How does a small protein hold on to a surface where positive charges, negative charges and oily side chains lie close together? That is the problem posed by this site on an iron-sulfur cluster biosynthesis protein from Bhargavaea, possibly a single domain of it. All structures and outcomes here come from a computational model: they are plausible predictions that no experiment has verified.

The target sequence is: MFAVSDASKEELAKRLQSAGRPFVRLRMRESCLLSLKLTLVESAQPGDREFSKDGFCFLINEGELHYFKGKTLDYLPDQTGFRQFEMID

The starting minibinder, 80 residues long, is: SKKGKKPFVAPEDFAAKHGISLLELKLLFLAFRKERAGKEQTAELFRKFLKRKLGRKEFASKIDEEIEALFDQMMEQLNQ

Modelled complex:
């Protein structure tokens, strides 16, 4: 479905350990621009598909799967210098 | 679940909750760090900075767990 960078794996492991939650939900938000929203959640919501990858359990809404196919989840600085999760080619 | 662990506060969620953009929150944090360059930088001081810059009553009282968690997260996301 999608790849996960080493930087993302390291950061996800830290966040999951801190939050104590089992799932990483990925959403593509369309407010002004298409952007990734990553949250840590206790359970799936209706319409979520589950993907086990690299030791993580991801949840993606079935209607949004096309945004993630062939992409890489990475964790890197934006133009303000803050690291954030992004879907990249 | 999260019992016995520090709560995670996503900066984007905090910004949305308080009616500001994520970009504005990031810029406020950077401005705080610049103002406090060479001095102590704590979550309480960041709360006072937010109170002064935003003028919102939810920042008027003593620091709480949410702001501490936000501060720690933003420090981590900025510092590599």
């Amino acid at each position: 479905m999608f790849a996960v960078s080493d930087a993302s794996k390291e950061e996800l492991a830290k966040r999951l350990q801190s939050a104590g939650r089992p799932f990483v939900r990925l959403r593509m938000r369309e407010s002004c621009l298409l952007s990734l929203k990553l949250t840590l959640v206790e359970s799936a919501q209706p319409g979520d598909r589950e993907f086990s990858k690299d030791g993580f359990c991801f949840l993606i809404n079935e209607g949004e799967l096309h945004y993630f196919k062939g992409k890489t989840l990475d964790y890197l600085p934006d133009q303000t210098g803050f690291r954030q999760f992004e879907m990249i080619d | 679940s999260k019992k016995g662990k520090k709560p995670f506060v996503a900066p984007e969620d905090f910004a949305a909750k308080h009616g500001i953009s994520l970009l504005e929150l990031k810029l406020l944090f950077l401005a705080f760090r610049k103002e406090r360059a060479g001095k102590e930088q704590t979550a309480e001081l960041f709360r006072k900075f937010l109170k002064r810059k935003l003028g919102r009553k939810e920042f008027a009282s003593k620091i709480d767990e949410e702001i501490e968690a936000l501060f720690d997260q933003m420090m981590e996301q900025l510092n590599q």

At the outset, binder K26, F29 and L30 in helix 2, with M74 and L78 in helix 4, gather around target F82. Binder F8 rests on target R15, and binder D13 pairs with target K37. Each design makes one or two swaps in the parent, meaning the best binder so far.

Problem: Can you tell me whether D13P with M74R improves or worsens predicted binding?

Solution: It worsens it greatly. The model finds no reliable pose, so the salt bridge from binder D13 to target K37 and the packing of binder M74 on target F82 have no counterparts to inspect. Proline can disrupt helix 1, and arginine brings charge to an oily contact; either could be responsible.

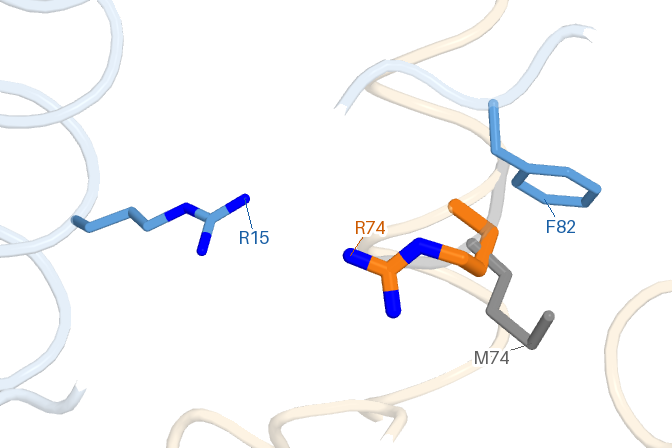
M74R laid onto the parent's pose near target R15 and F82, with the old side chain gray, the new one orange and target residues blue. Each close-up shows one of several predicted models, with close polar atoms joined by dashes; the discussion ignores those that don't recur across predictions.

Problem: Does P7I with E76S compromise predicted binding relative to the parent?

Solution: No, it is an improvement, and both swaps are kept. Loop position 7 makes no steady contact before or after. In helix 4, serine keeps the backbone hydrogen bond to target R83, giving up a salt bridge to target K14 but escaping the like charge of target E11. That trade may help, though neither swap is tested alone.

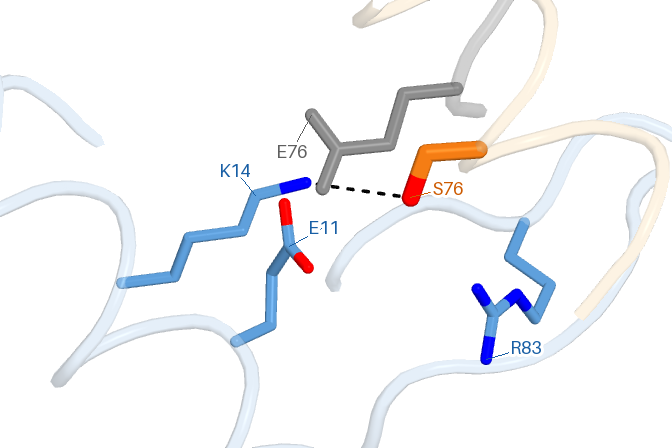
E76S beside target E11, K14 and R83.

Problem: What is the expected binding outcome of Q77D, in helix 4?

Solution: Binding is predicted to improve, and this design becomes the parent. Glutamine's hydrogen bond to target R15 becomes a salt bridge. Aspartate also hydrogen-bonds to target Y75 and packs against F82, while the backbone pairing with R83 survives. These gains seem to outweigh sitting near the negative target E11.

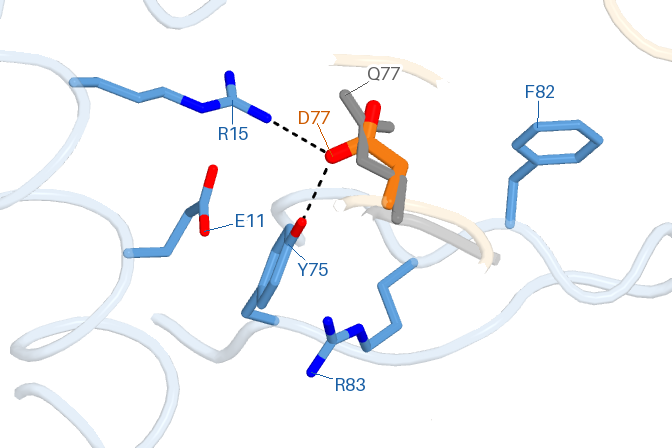
Q77D among target E11, R15, Y75, F82 and R83.

Problem: Is F8D with D77Q predicted to strengthen or weaken binding?

Solution: It weakens it sharply. The binder's F8 loop ring lies across target R15, A19 and L40, whereas aspartate only grazes A19. Glutamine at 77 loses the links to target R15 and Y75, and binder Q73 loses its hydrogen bond to target E11. Both swaps remove contacts, so both may contribute.

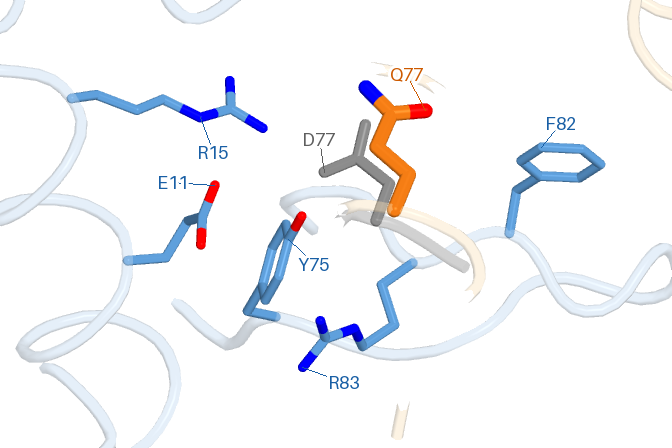
D77Q with target E11, R15, Y75, F82 and R83.

Problem: Does E12A, in helix 1, compromise modelled binding?

Solution: Yes, it does. In the parent, binder E12 forms a salt bridge with target K37, and alanine makes no steady contact. Binder N79 also trades its backbone hydrogen bond to target R83 for packing. The lost charge pair is the simplest explanation.

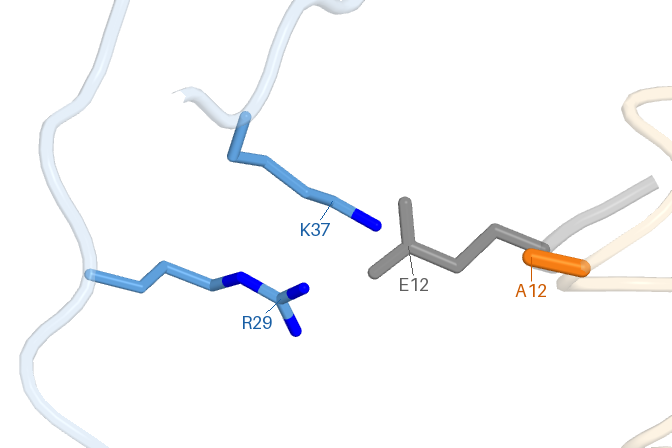
E12A near target R29 and K37.

Problem: What should we expect for binding from L78H, in helix 4?

Solution: Predicted binding is much diminished. Histidine packs on target G81 and F82 as leucine does, but other binder contacts slip: K26 with target T80, D77 with target F82, and N79 with target R83. A flat, polar ring may fit this spot poorly enough to disturb its neighbours.

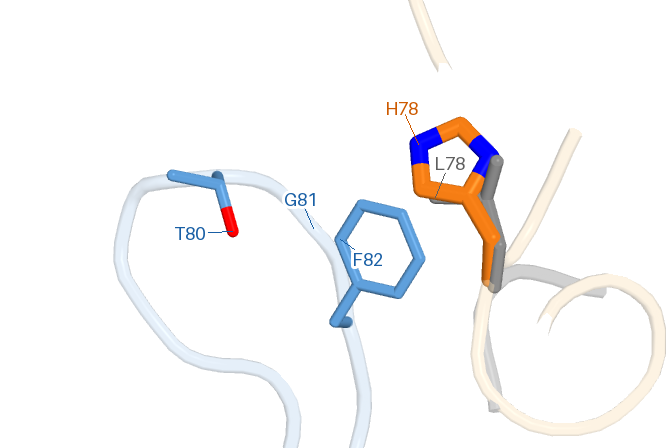
L78H against target T80, G81 and F82.

Problem: Can you tell whether K26D, in helix 2, helps or harms predicted binding?

Solution: It harms it severely, leaving no dependable pose. The parent's lysine pairs with target D78, hydrogen-bonds to Q84 and lays its carbon chain against T80 and F82. Aspartate is probably too short for that packing, and would face target D78 with the same charge.

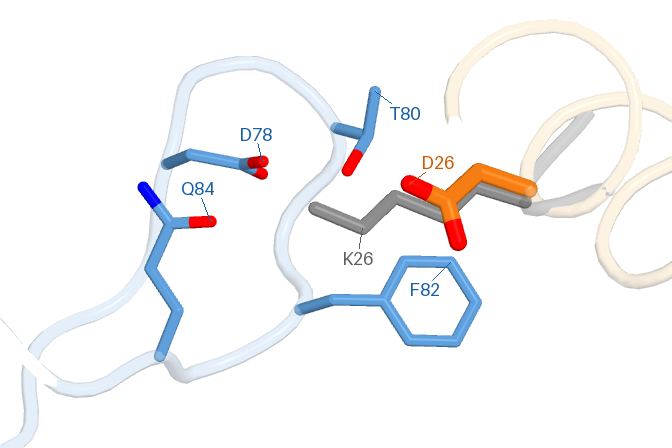
K26D laid onto the parent's pose, with target D78, T80, F82 and Q84.

Problem: Does I7L with D13Q set predicted binding back?

Solution: Yes, a long way. Leucine rests on target S18, which isoleucine only brushes, but glutamine at 13 loses the salt bridge to target K37 and finds no steady partner. The missing charge is the likelier cause, although the two swaps are not separated.

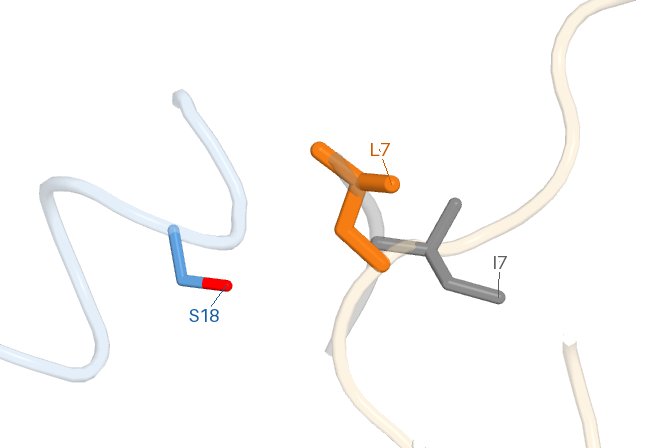
I7L next to target S18.

Problem: What is the expected effect of M74F, in helix 4, on binding?

Solution: Binding is predicted to be far weaker. Both side chains pack on target F82, and the only contact lost is between binder K26 and target T80. That hardly explains so large a drop; perhaps a rigid ring cannot settle where flexible methionine does.

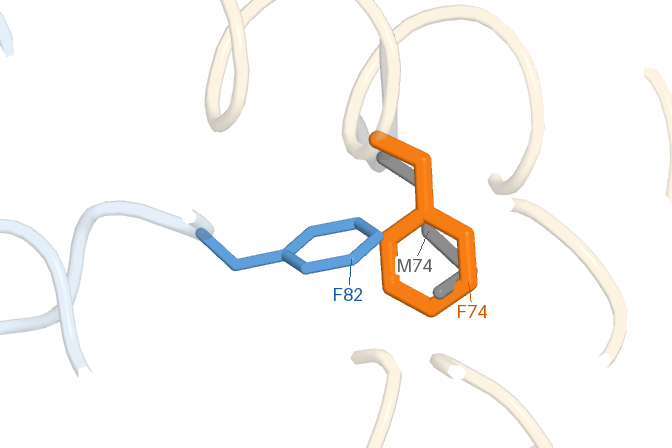
M74F against target F82.

Problem: Would L78F improve or worsen binding in the model?

Solution: It worsens it, though less than histidine does. Phenylalanine still packs on target G81 and F82, but binder K26 again leaves target T80, and binder N79 loses its hydrogen bond to target R83. Both rings fall short, suggesting that leucine's shape matters as well as its oiliness.

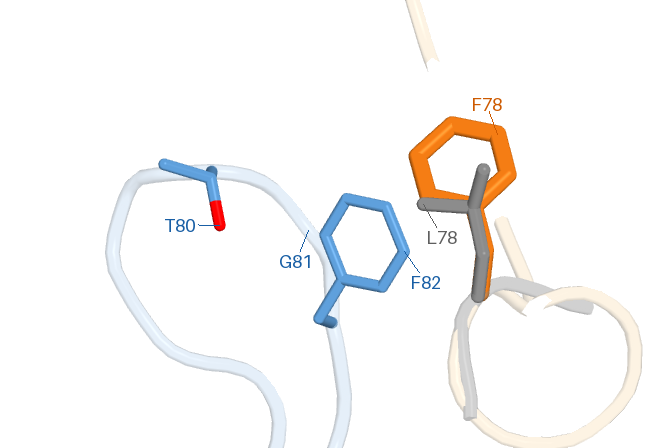
L78F beside target T80, G81 and F82.

Problem: Is predicted binding compromised by D77V?

Solution: Yes, badly, and the model cannot place the binder with confidence. Valine would remove the repulsion from target E11, but it can make neither aspartate's salt bridge to target R15 nor its hydrogen bond to Y75. Those polar links appear to matter more.

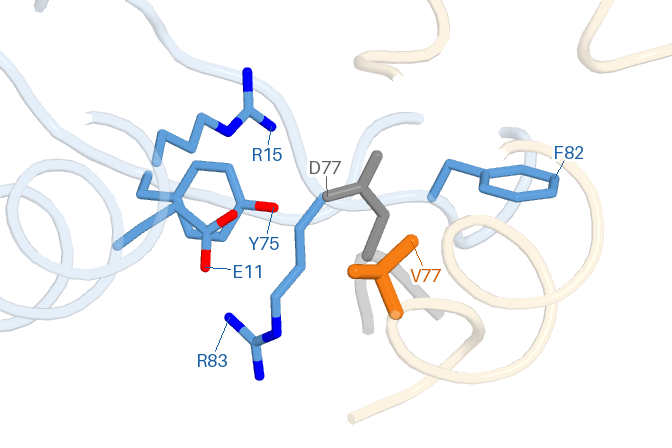
D77V with target E11, R15, Y75, F82 and R83.

Problem: What binding outcome is expected from F8L?

Solution: Binding is expected to diminish. Leucine touches the same target residues as phenylalanine, R15, A19 and L40, so the contacts alone do not account for it. A broad aromatic face may cover this patch more fully, particularly against arginine.

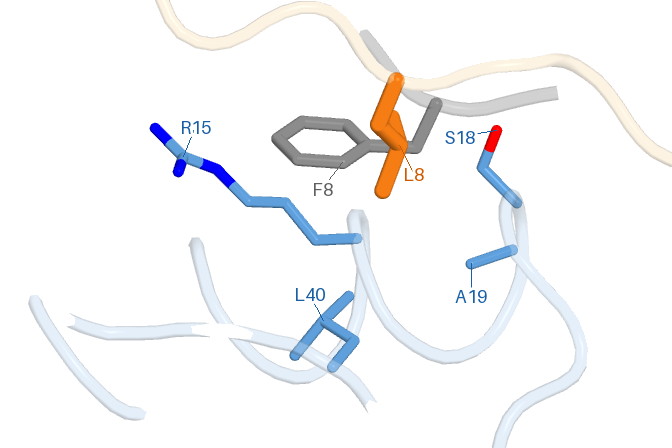
F8L near target R15, S18, A19 and L40.

Problem: Can you say whether F8I raises or lowers predicted affinity?

Solution: It lowers it. Isoleucine keeps the contact with target A19 but no longer reaches R15 or L40. Together with the leucine result, this suggests that being hydrophobic is not enough at binder position 8.

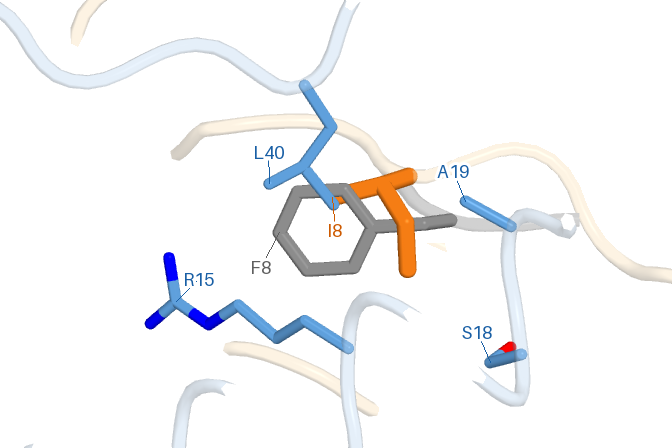
F8I near target R15, S18, A19 and L40.

Problem: Does S76A compromise computed binding?

Solution: Yes, it does. Alanine keeps serine's backbone hydrogen bond to target R83, and no contact change explains the decline. Since alanine is also small and uncharged, serine seems to offer something beyond the absence of glutamate, perhaps through its hydroxyl.

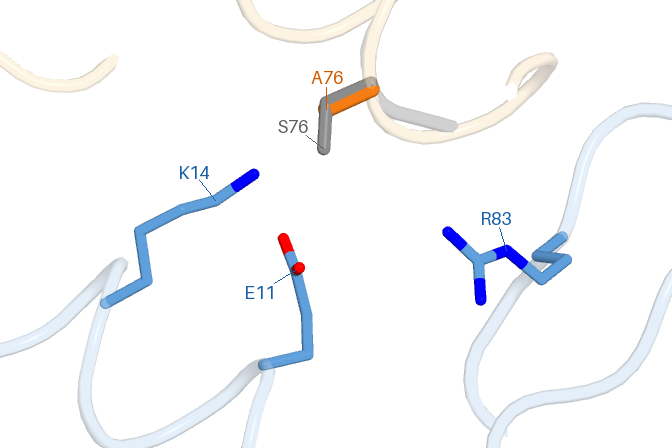
S76A beside target E11, K14 and R83.

Problem: What is the expected binding outcome of D77N?

Solution: Predicted binding is much weaker, with no trustworthy pose. Asparagine is nearly the same shape as aspartate and can still form hydrogen bonds, but it is neutral. This points to the charge pair with target R15 as a central part of what aspartate provides.

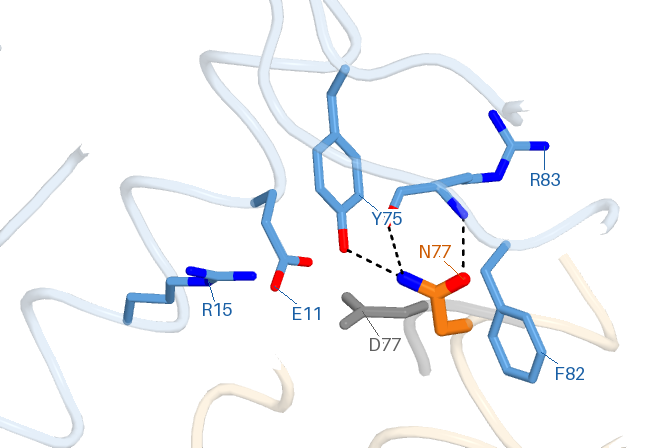
D77N with target E11, R15, Y75, F82 and R83.

Problem: Does A10D, in the loop before helix 1, improve or worsen predicted binding?

Solution: It improves it, and this design becomes the parent. Alanine has no steady target contact, while aspartate forms a salt bridge with target K37. Binder E12 and D13 already pair with that lysine, so the gain likely comes from reinforcing an acidic cluster around it.

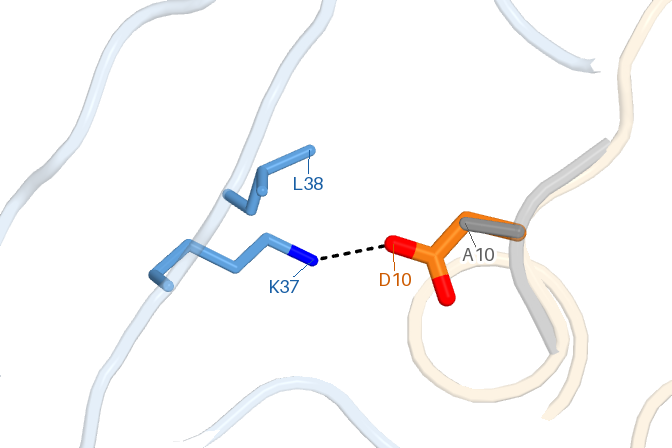
A10D near target K37 and L38.

Problem: Does K5I with D77Q compromise predicted binding relative to this parent?

Solution: Yes, it does. The binder's K5, in a loop, only skims target S18, and isoleucine makes no steady contact. Glutamine at 77 keeps the backbone pairing with target R83 but loses the contacts with R15, Y75 and F82. Since Q77D helps on its own, reversing it is the likelier cause, though K5I may contribute.

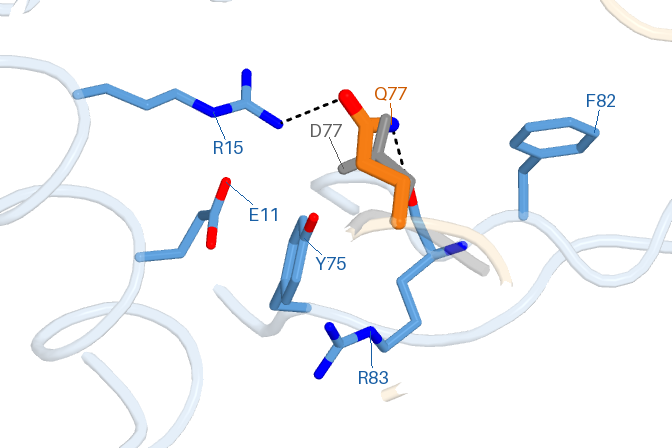
D77Q among target E11, R15, Y75, F82 and R83.

The best design overall carries P7I, A10D, E76S and Q77D. It is predicted to bind far better than the start, with a confidently modelled interface.

Its sequence is: SKKGKKIFVDPEDFAAKHGISLLELKLLFLAFRKERAGKEQTAELFRKFLKRKLGRKEFASKIDEEIEALFDQMMSDLNQ

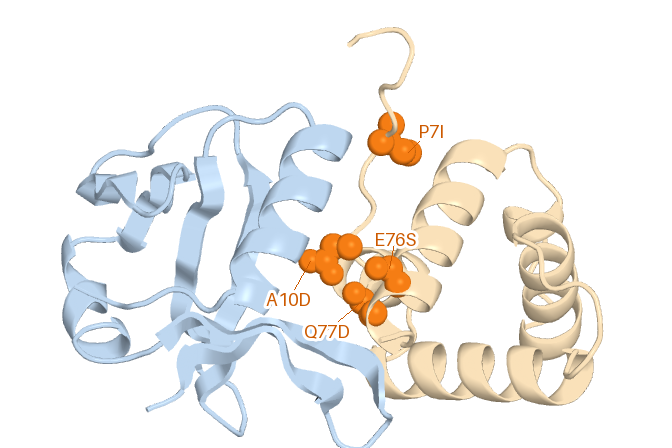
The final complex, with the target pale blue, the binder pale orange and side chains that differ from the start as orange spheres.

What, then, does this target want? The predictions favor a close-fitting hydrophobic collar around target F82, made from binder F29, L30, M74 and L78, with methionine at 74 and leucine at 78 preferred over rings. They favor a long, positive side chain at binder 26 to reach target D78, and phenylalanine at binder 8 to cover target R15, A19 and L40.

They also favor well-placed acids. Binder D77 meets target R15 and Y75, while binder D10, E12 and D13 surround target K37, with E12 also reaching R29. Serine is the preferred residue tried at binder 76, within the stretch whose backbone hydrogen-bonds to target R83. The changes the model disfavors are neutralizing those acids, reversing the charge at 26, replacing the ring at 8 with a smaller side chain, and putting rings at 74 or 78.